The target is a cysteine-rich CPCC domain-containing protein from Methylorubrum.

Target sequence: MDTDSSRADHSCPCCRCLTLDERGRFEIGPVCFWEDDGQDDRDADIVRGGPNRGLSLTEARRNYATCGAADPIDLPHVRPPTASER

Starting nanobody, numbered sequentially along the chain: EVQLVESGGGLVQPGGSLRLSCVGSGRFSDFNVAGWYRQAPGQEPEFLARIIPLIPPAYADSVKGRFTISRDLAKSTVYLQMDYLKPEDTAVYYCNANRFGGRRSAWGQGTQVTVSS

The predicted pose of the binder on its target:
Amino acid sequence: MDTDSSRADHSCPCCRCLTLDERGRFEIGPVCFWEDDGQDDRDADIVRGGPNRGLSLTEARRNYATCGAADPIDLPHVRPPTASER
Amino acid sequence: EVQLVESGGGLVQPGGSLRLSCVGSGRFSDFNVAGWYRQAPGQEPEFLARIIPLIPPAYADSVKGRFTISRDLAKSTVYLQMDYLKPEDTAVYYCNANRFGGRRSAWGQGTQVTVSS
Repeated sequence: MDTDSSRADHSCPCCRCLTLDERGRFEIGPVCFWEDDGQDDRDADIVRGGPNRGLSLTEARRNYATCGAADPIDLPHVRPPTASER
Repeated sequence: EVQLVESGGGLVQPGGSLRLSCVGSGRFSDFNVAGWYRQAPGQEPEFLARIIPLIPPAYADSVKGRFTISRDLAKSTVYLQMDYLKPEDTAVYYCNANRFGGRRSAWGQGTQVTVSS
């Protein structure tokens, strides 16, 4: 496990945890399970209809705050952030 | 370390079908999330489909009903069945895999799909 838990360089736009190696590369963060399609504050209200289904980033942020996942359907797969991810 | 190799691309007429394969080497069984993406020249990459254990696969609206993602864990392979192909489906198709709690993703080199009469 050379670098798996050592660090990620970027924050996930949904949960703000340091779980991404790069922005906009379709990485799936383990904390909230949002797939990073490159959305951020500027286009947070847009529903793209892609990997995050019918969710906007704004809605995913609300879901994370409420239940702990970007989409409640992903709850079986998420985990709490580690100290280094906060 | 996981390597992914896509295959199954080619030239097909509109209305036709293709099945893409993505074969993983190494510890592919540790990869719980797989997806298919495509990129046409001059376009942003486009998500197509994602498969995750325990929940239904996700599809982009543009391909829902025409494309089907599946996997065969014994063969370390993820498939994309593409039906009713249109000229707009012309692109290089990439597979991607993610593992829980680990390194983010592995990407294949891509396979060209061309839909043309």

All structures and effects on binding described here come from prediction, not from laboratory measurement.

## Design 1: F100I and R103G

Applied to the starting sequence, the CDR3 substitutions F100I and R103G are predicted to favor binding. Ile100 keeps the phenylalanine's contacts with target Phe33 and His77, while Gly103 grazes target Asp21 and Glu27, where the arginine had no steady partner. Binder Asn98 now meets target Ile28, and binder Arg104 gains a backbone hydrogen bond to Asp21. Smaller residues may let the loop settle closer. This design becomes the parent sequence.

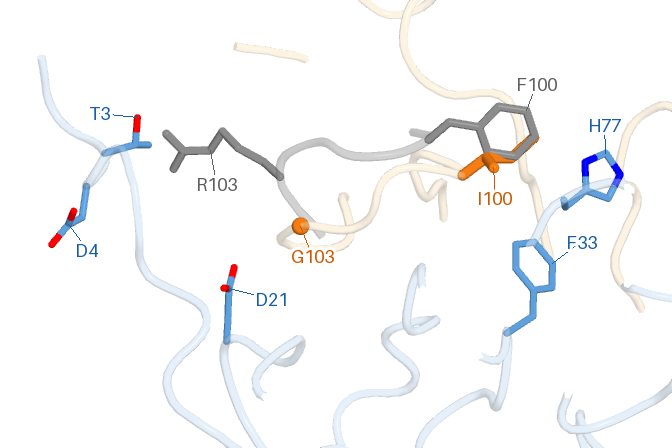
F100I and R103G with target Asp21, Phe33 and His77, showing old side chains in gray, new ones in orange and target residues in blue. Only one of the repeated predictions is pictured each time, with dashes for its possible hydrogen bonds; the description keeps to bonds found in a majority of the models.

## Design 2: L54W and G102Y

Versus the parent sequence, the variant with L54W in CDR2 and G102Y in CDR3 is probably the weaker binder. Trp54 keeps the leucine's contact with target His77, reaches Phe33 and hydrogen-bonds to Asp74. Tyr102 loses the glycine's light touch on target Ile28 and Pro30. The pose shifts, and binder Ile52 and Pro53 both lose His77, suggesting that the added bulk is hard to accommodate. The parent sequence stays.

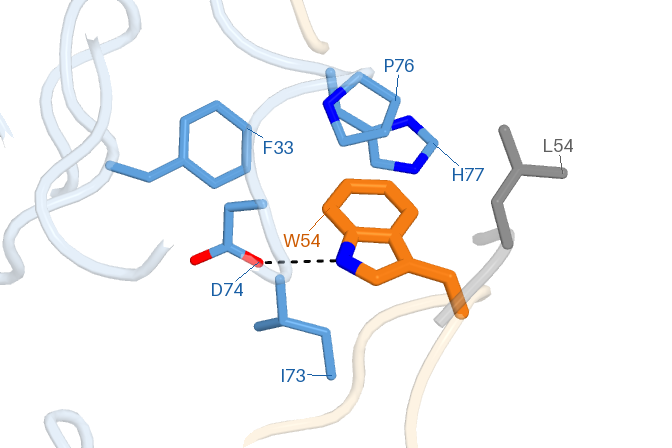
L54W with target Phe33, Asp74 and His77.

## Design 3: I52L and R104N

Relative to the parent sequence, I52L with R104N is predicted to make a poorer binder. In CDR2, Leu52 rests against target Phe33 and His77 as the isoleucine did. In CDR3, Asn104 only brushes target Asp21, without the arginine's packing or backbone hydrogen bond. That loss may matter, as may a lost contact between binder Val33 and target Ile28. Neither substitution is kept.

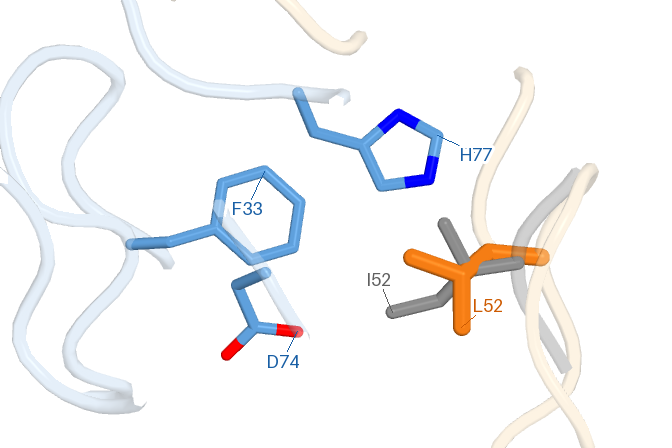
I52L with target Phe33, Asp74 and His77.

## Design 4: I55L and S105D

Grafting I55L and S105D onto the parent sequence loosens its predicted grip. Leu55 in CDR2 retains target Ile73 and adds His77. Asp105 in CDR3, like the serine, only skims the target, but brings a negative charge near its Glu27. Repulsion could explain why binder Asn98 loses target Ile28 and binder Arg104 loses its bond to Asp21. Both substitutions are dropped.

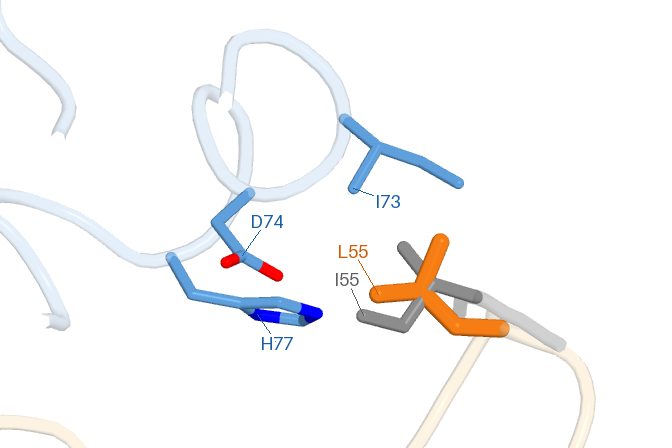
I55L with target Ile73, Asp74 and His77.

## Design 5: N96D and G102E

The sequence containing N96D and G102E is expected to bind more loosely than the parent sequence. Both CDR3 positions give up faint contacts, Asn96 with target Phe26 and Gly102 with Ile28 and Pro30. Binder Arg50 and Arg104 also lose hydrogen bonds to the target. Extra negative charge may suit this loop poorly, given the target's nearby Asp21 and Glu27. The parent sequence is retained.

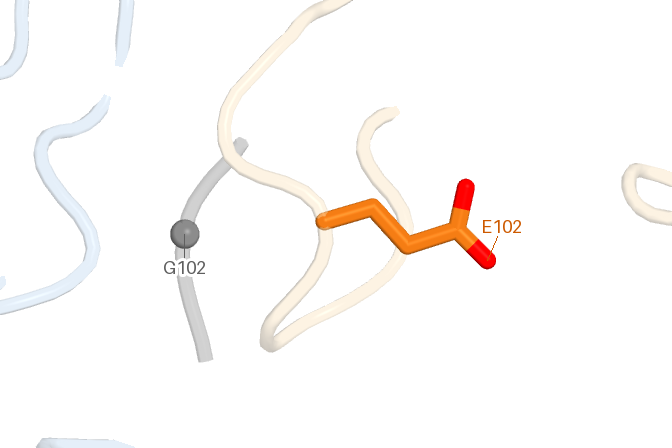
G102E, with the old binder laid onto the new pose and no target residue close enough to draw.

## Design 6: I55V

Applied to the parent sequence, I55V is predicted to be binding-neutral. Valine is one carbon smaller than isoleucine but still lies against Ile73 in a target helix, so a compact, branched hydrophobic side chain seems sufficient here. With no gain, Ile55 stays.

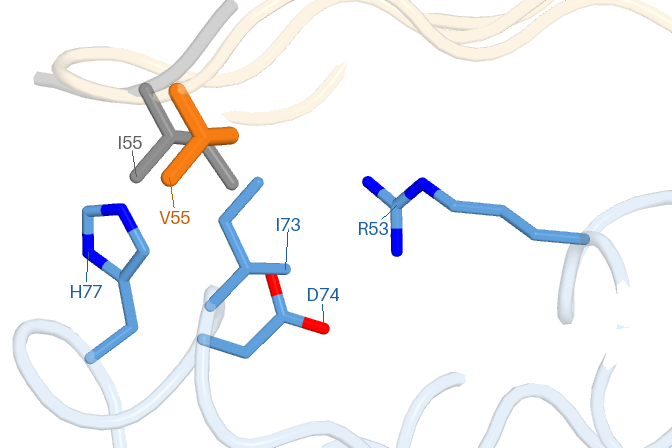
I55V with target Ile73, Asp74 and His77.

## Design 7: R50L and P53A

Versus the parent sequence, the CDR2 variant with R50L and P53A is probably the weaker binder. Arg50 lay against target Ile28, formed a salt bridge with Glu35 and hydrogen-bonded to the Pro51 backbone. The shorter, uncharged leucine merely grazes Glu35 and Pro51. Ala53 preserves the backbone hydrogen bond to target His77, making the missing arginine the likelier cause. Neither substitution carries forward.

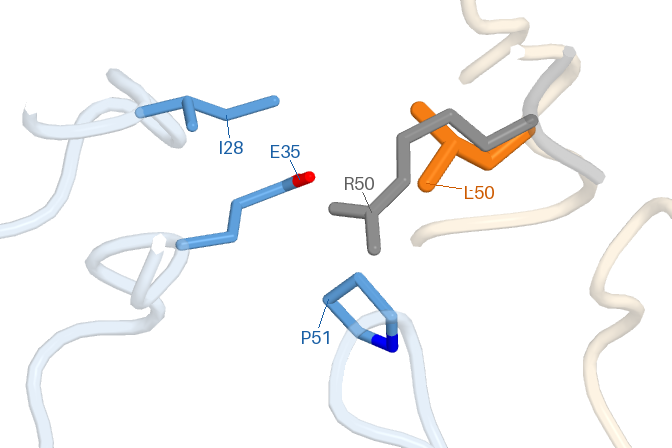
R50L with target Ile28, Glu35 and Pro51.

## Design 8: Y59H

Relative to the parent sequence, Y59H gives an equivalent binder in the model. Neither ring at this CDR2 position holds a steady target contact, which probably explains the tolerance. Binder Ile55 picks up target His77 without apparent benefit. Tyr59 remains.

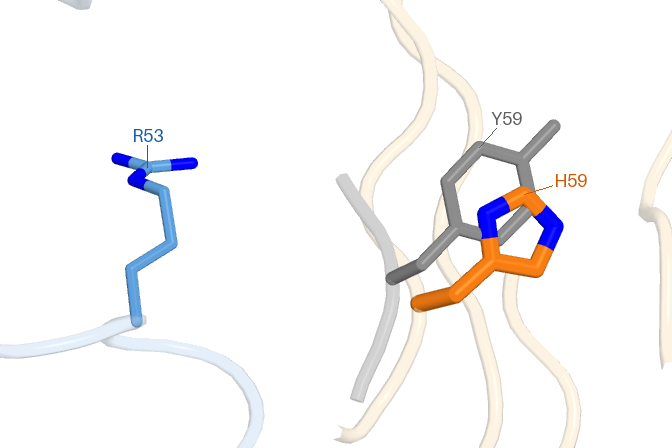
Y59H with target Arg53.

## Design 9: P56L and S105R

Grafting P56L and S105R onto the parent sequence is predicted to loosen its grip. Arg105 engages more than the serine did, hydrogen-bonding to the target's Arg25 backbone and lying against Glu27. However, Leu56 in CDR2 loses the proline's slight contact with target Ile73, and binder Ile100 leaves both Phe33 and His77. That lost packing may outweigh the new bond. The parent sequence stands.

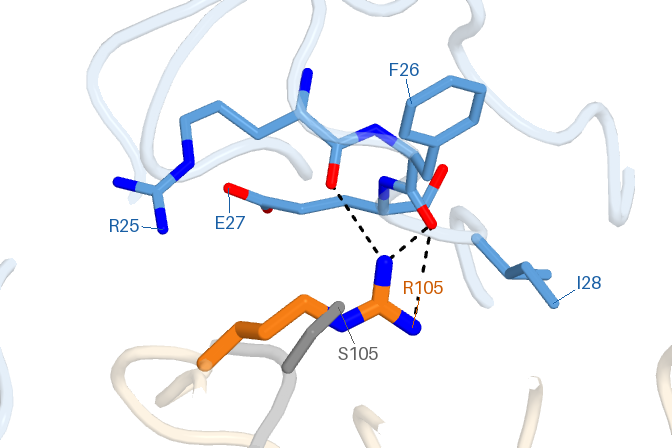
S105R with target Arg25, Phe26, Glu27 and Ile28.

## Design 10: I55R

The sequence containing I55R is expected to bind more loosely than the parent sequence. Arg55 still meets target Ile73 and adds a salt bridge with Asp74, but it also approaches the target's positively charged Arg53. Binder Arg50, meanwhile, loses target Ile28. The repulsion and lost packing plausibly cost more than the salt bridge returns. Ile55 is kept.

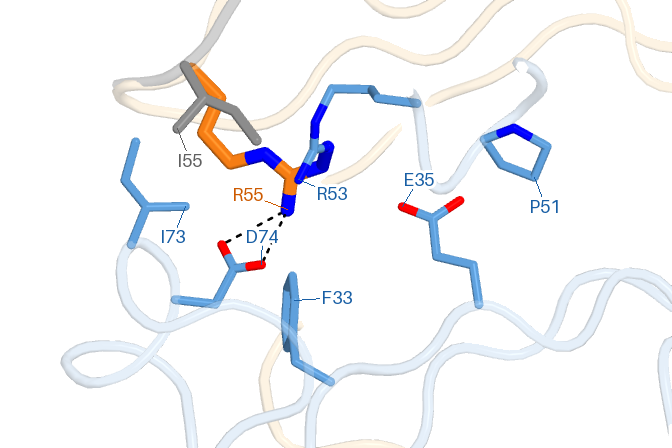
I55R with target Arg53, Ile73 and Asp74, the old binder laid onto the new pose.

## Design 11: Y59F

Applied to the parent sequence, Y59F is binding-neutral in the prediction. Without the hydroxyl, the ring makes only glancing contact with target Gly49 and Gly50, where tyrosine made no steady contact. As with histidine, the position appears peripheral, and the parent sequence is unchanged.

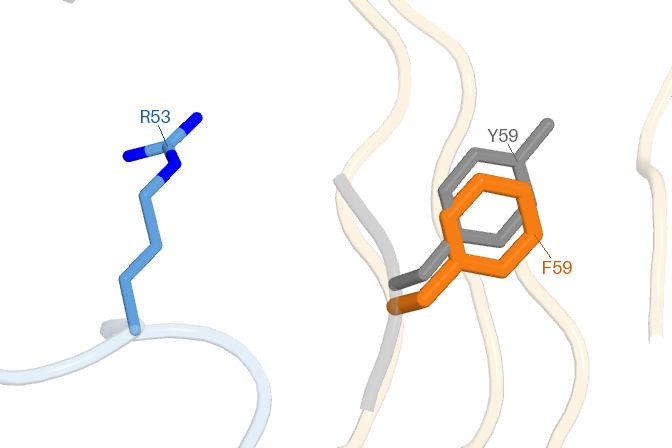
Y59F with target Arg53.

## Design 12: S105N

Versus the parent sequence, the S105N variant is probably the stronger binder. Where serine only brushed the target, Asn105 hydrogen-bonds to the backbone of Arg25 and Phe26 and rests against Glu27. Binder Asn98 also gains a hydrogen bond to the target's Ile28 backbone. A neutral amide seems to offer the right reach for this strand without aspartate's charge or arginine's bulk. This design becomes the parent sequence.

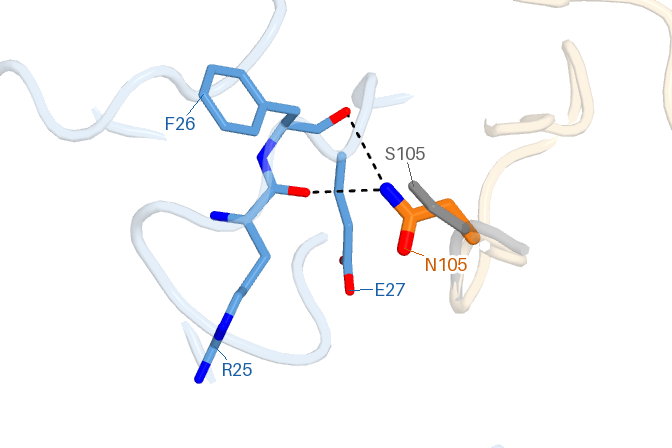
S105N with target Arg25, Phe26 and Glu27.

## Design 13: R50L and N105D

Relative to the parent sequence, R50L with N105D makes a poorer predicted binder. Leu50 touches target Ile28 but cannot reproduce the arginine's bonds to Glu35 and Pro51. Asp105 matches asparagine in shape but lacks its side-chain hydrogen-bond donor, and loses all steady target contact. Two polar anchors disappear together, so either could be responsible. Both substitutions are discarded.

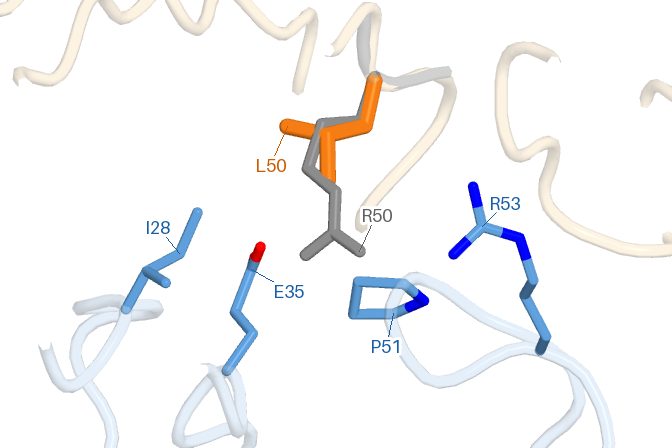
R50L with target Ile28, Glu35, Pro51 and Arg53.

## Design 14: R50Y and I55N

Grafting R50Y and I55N onto the parent sequence loosens its modelled grip. Tyr50 lies against target Pro51 but forfeits the Glu35 salt bridge, the backbone hydrogen bond and the Ile28 contact. Asn55 trades hydrophobic contact with target Ile73 for a hydrogen bond to Asp74. The new interactions appear not to replace the old ones, and the parent sequence stays.

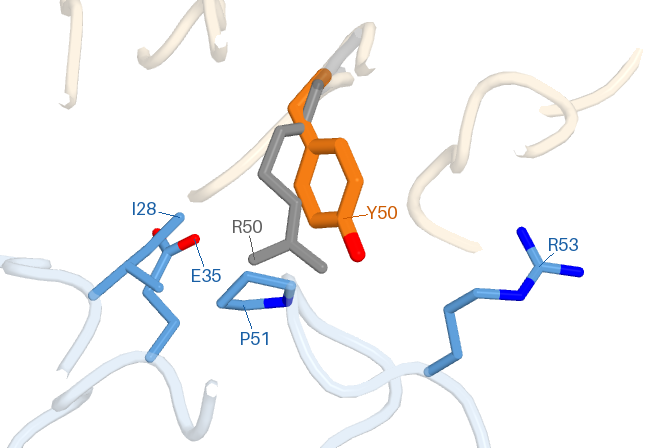
R50Y with target Ile28, Glu35, Pro51 and Arg53.

## Design 15: I52M and G102P

The sequence containing I52M and G102P is expected to bind more tightly than the parent sequence. Met52 maintains contact with target Phe33 and His77. Pro102 nestles against the target loop at Thr19, Leu20 and Asp21, where glycine only skimmed Ile28 and Pro30. Its compact ring may also stiffen CDR3, though the two substitutions cannot be credited separately.

Binder Asp61 gains a backbone hydrogen bond with target Gly49, and binder Ile100 exchanges His77 for Ile28. Binder Asn98 and Arg104 lose polar links to Ile28 and Asp21, apparently an affordable cost. This design becomes the parent sequence.

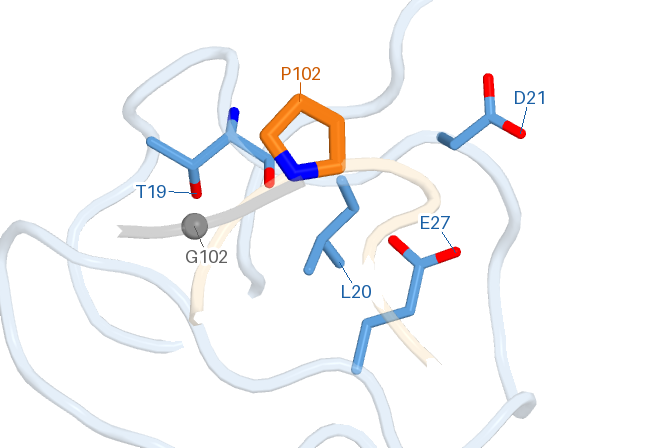
G102P with target Thr19, Leu20 and Asp21, the old binder laid onto the new pose.

## Design 16: I55Y and G101A

Applied to the parent sequence, I55Y and G101A are predicted to strongly disfavor binding. Tyr55 packs against and hydrogen-bonds to both target Ile73 and His77, but binder Pro53 and Leu54 lose His77. In CDR3, Ala101 loses the glycine's backbone hydrogen bond with target Ile28. The tyrosine may crowd its neighbors, and the added methyl may prevent a close approach to the strand. Neither is kept.

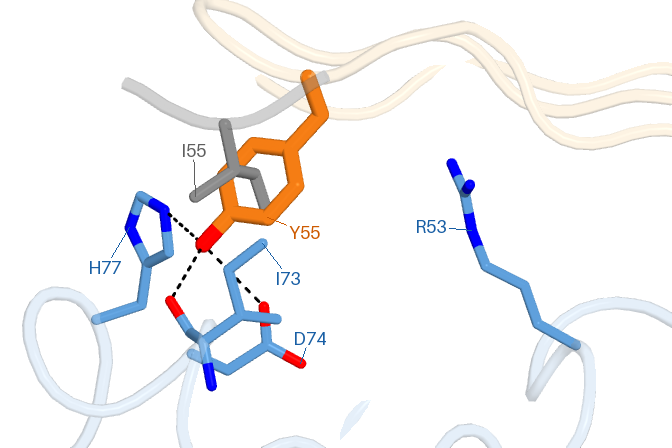
I55Y with target Ile73, Asp74 and His77.

## Design 17: P53D and I100V

Versus the parent sequence, the variant with P53D and I100V is probably an equally good binder. Asp53 keeps the bond to target His77, which comes from the backbone and so needs no particular side chain. Val100 covers target Ile28, Pro30 and Phe33 as isoleucine did. Binder Asn105 loses its bond to target Phe26 without an evident penalty. The parent sequence is retained.

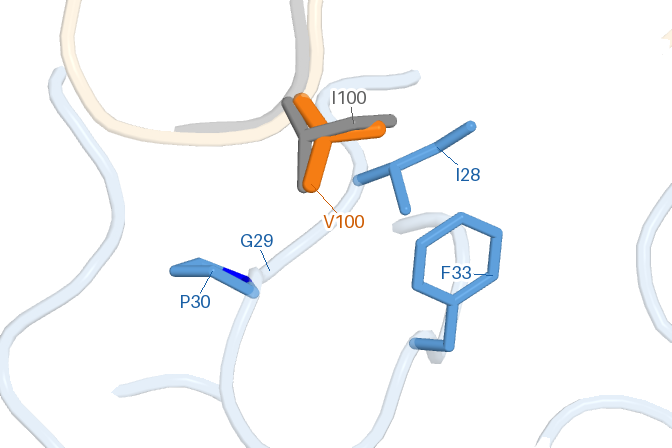
I100V with target Ile28, Pro30 and Phe33.

## The resulting binder

Design 15 is the best overall, carrying I52M, F100I, G102P, R103G and S105N. It is predicted to bind far better than the starting nanobody, with moderate confidence in the modelled interface.

Final sequence: EVQLVESGGGLVQPGGSLRLSCVGSGRFSDFNVAGWYRQAPGQEPEFLARIMPLIPPAYADSVKGRFTISRDLAKSTVYLQMDYLKPEDTAVYYCNANRIGPGRNAWGQGTQVTVSS

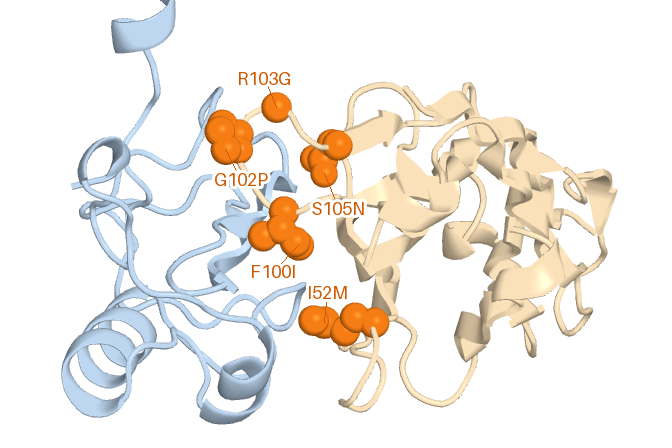
The final complex, with the target in pale blue, the binder in pale orange and side chains that differ from the start as orange spheres.

## What the predictions favor

Along the target's Arg25 to Pro30 stretch, the predictions favor a close-fitting CDR3: isoleucine or valine at binder position 100, glycine at 101 for the backbone bond to Ile28, and asparagine at 105. Pro102, which meets the target's Thr19 to Asp21 loop, and Gly103 belong to improved designs, although neither is tested alone.

In CDR2, they favor Arg50 opposite target Glu35 and Pro51; every design replacing it fares worse, though always with a second substitution. Target Phe33, Ile73 and His77 suit aliphatic partners: methionine or isoleucine at binder position 52, leucine at 54, and isoleucine or valine at 55. Binder position 53 contributes through its backbone, and 59 tolerates other rings. The framework, left unchanged throughout, supplies Tyr37, Pro45 and Trp107 against target Phe26, and Phe47 and Asp61 against the target's Gly49 to Pro51 loop.

The predictions argue against arginine at binder position 55 and, less directly, against acidic residues at 96, 102 and 105 or bulky aromatics at 54, 55 and 102. Above all, they disfavor new local contacts that come at the expense of the existing hold on target Ile28, Phe33, Glu35 and His77.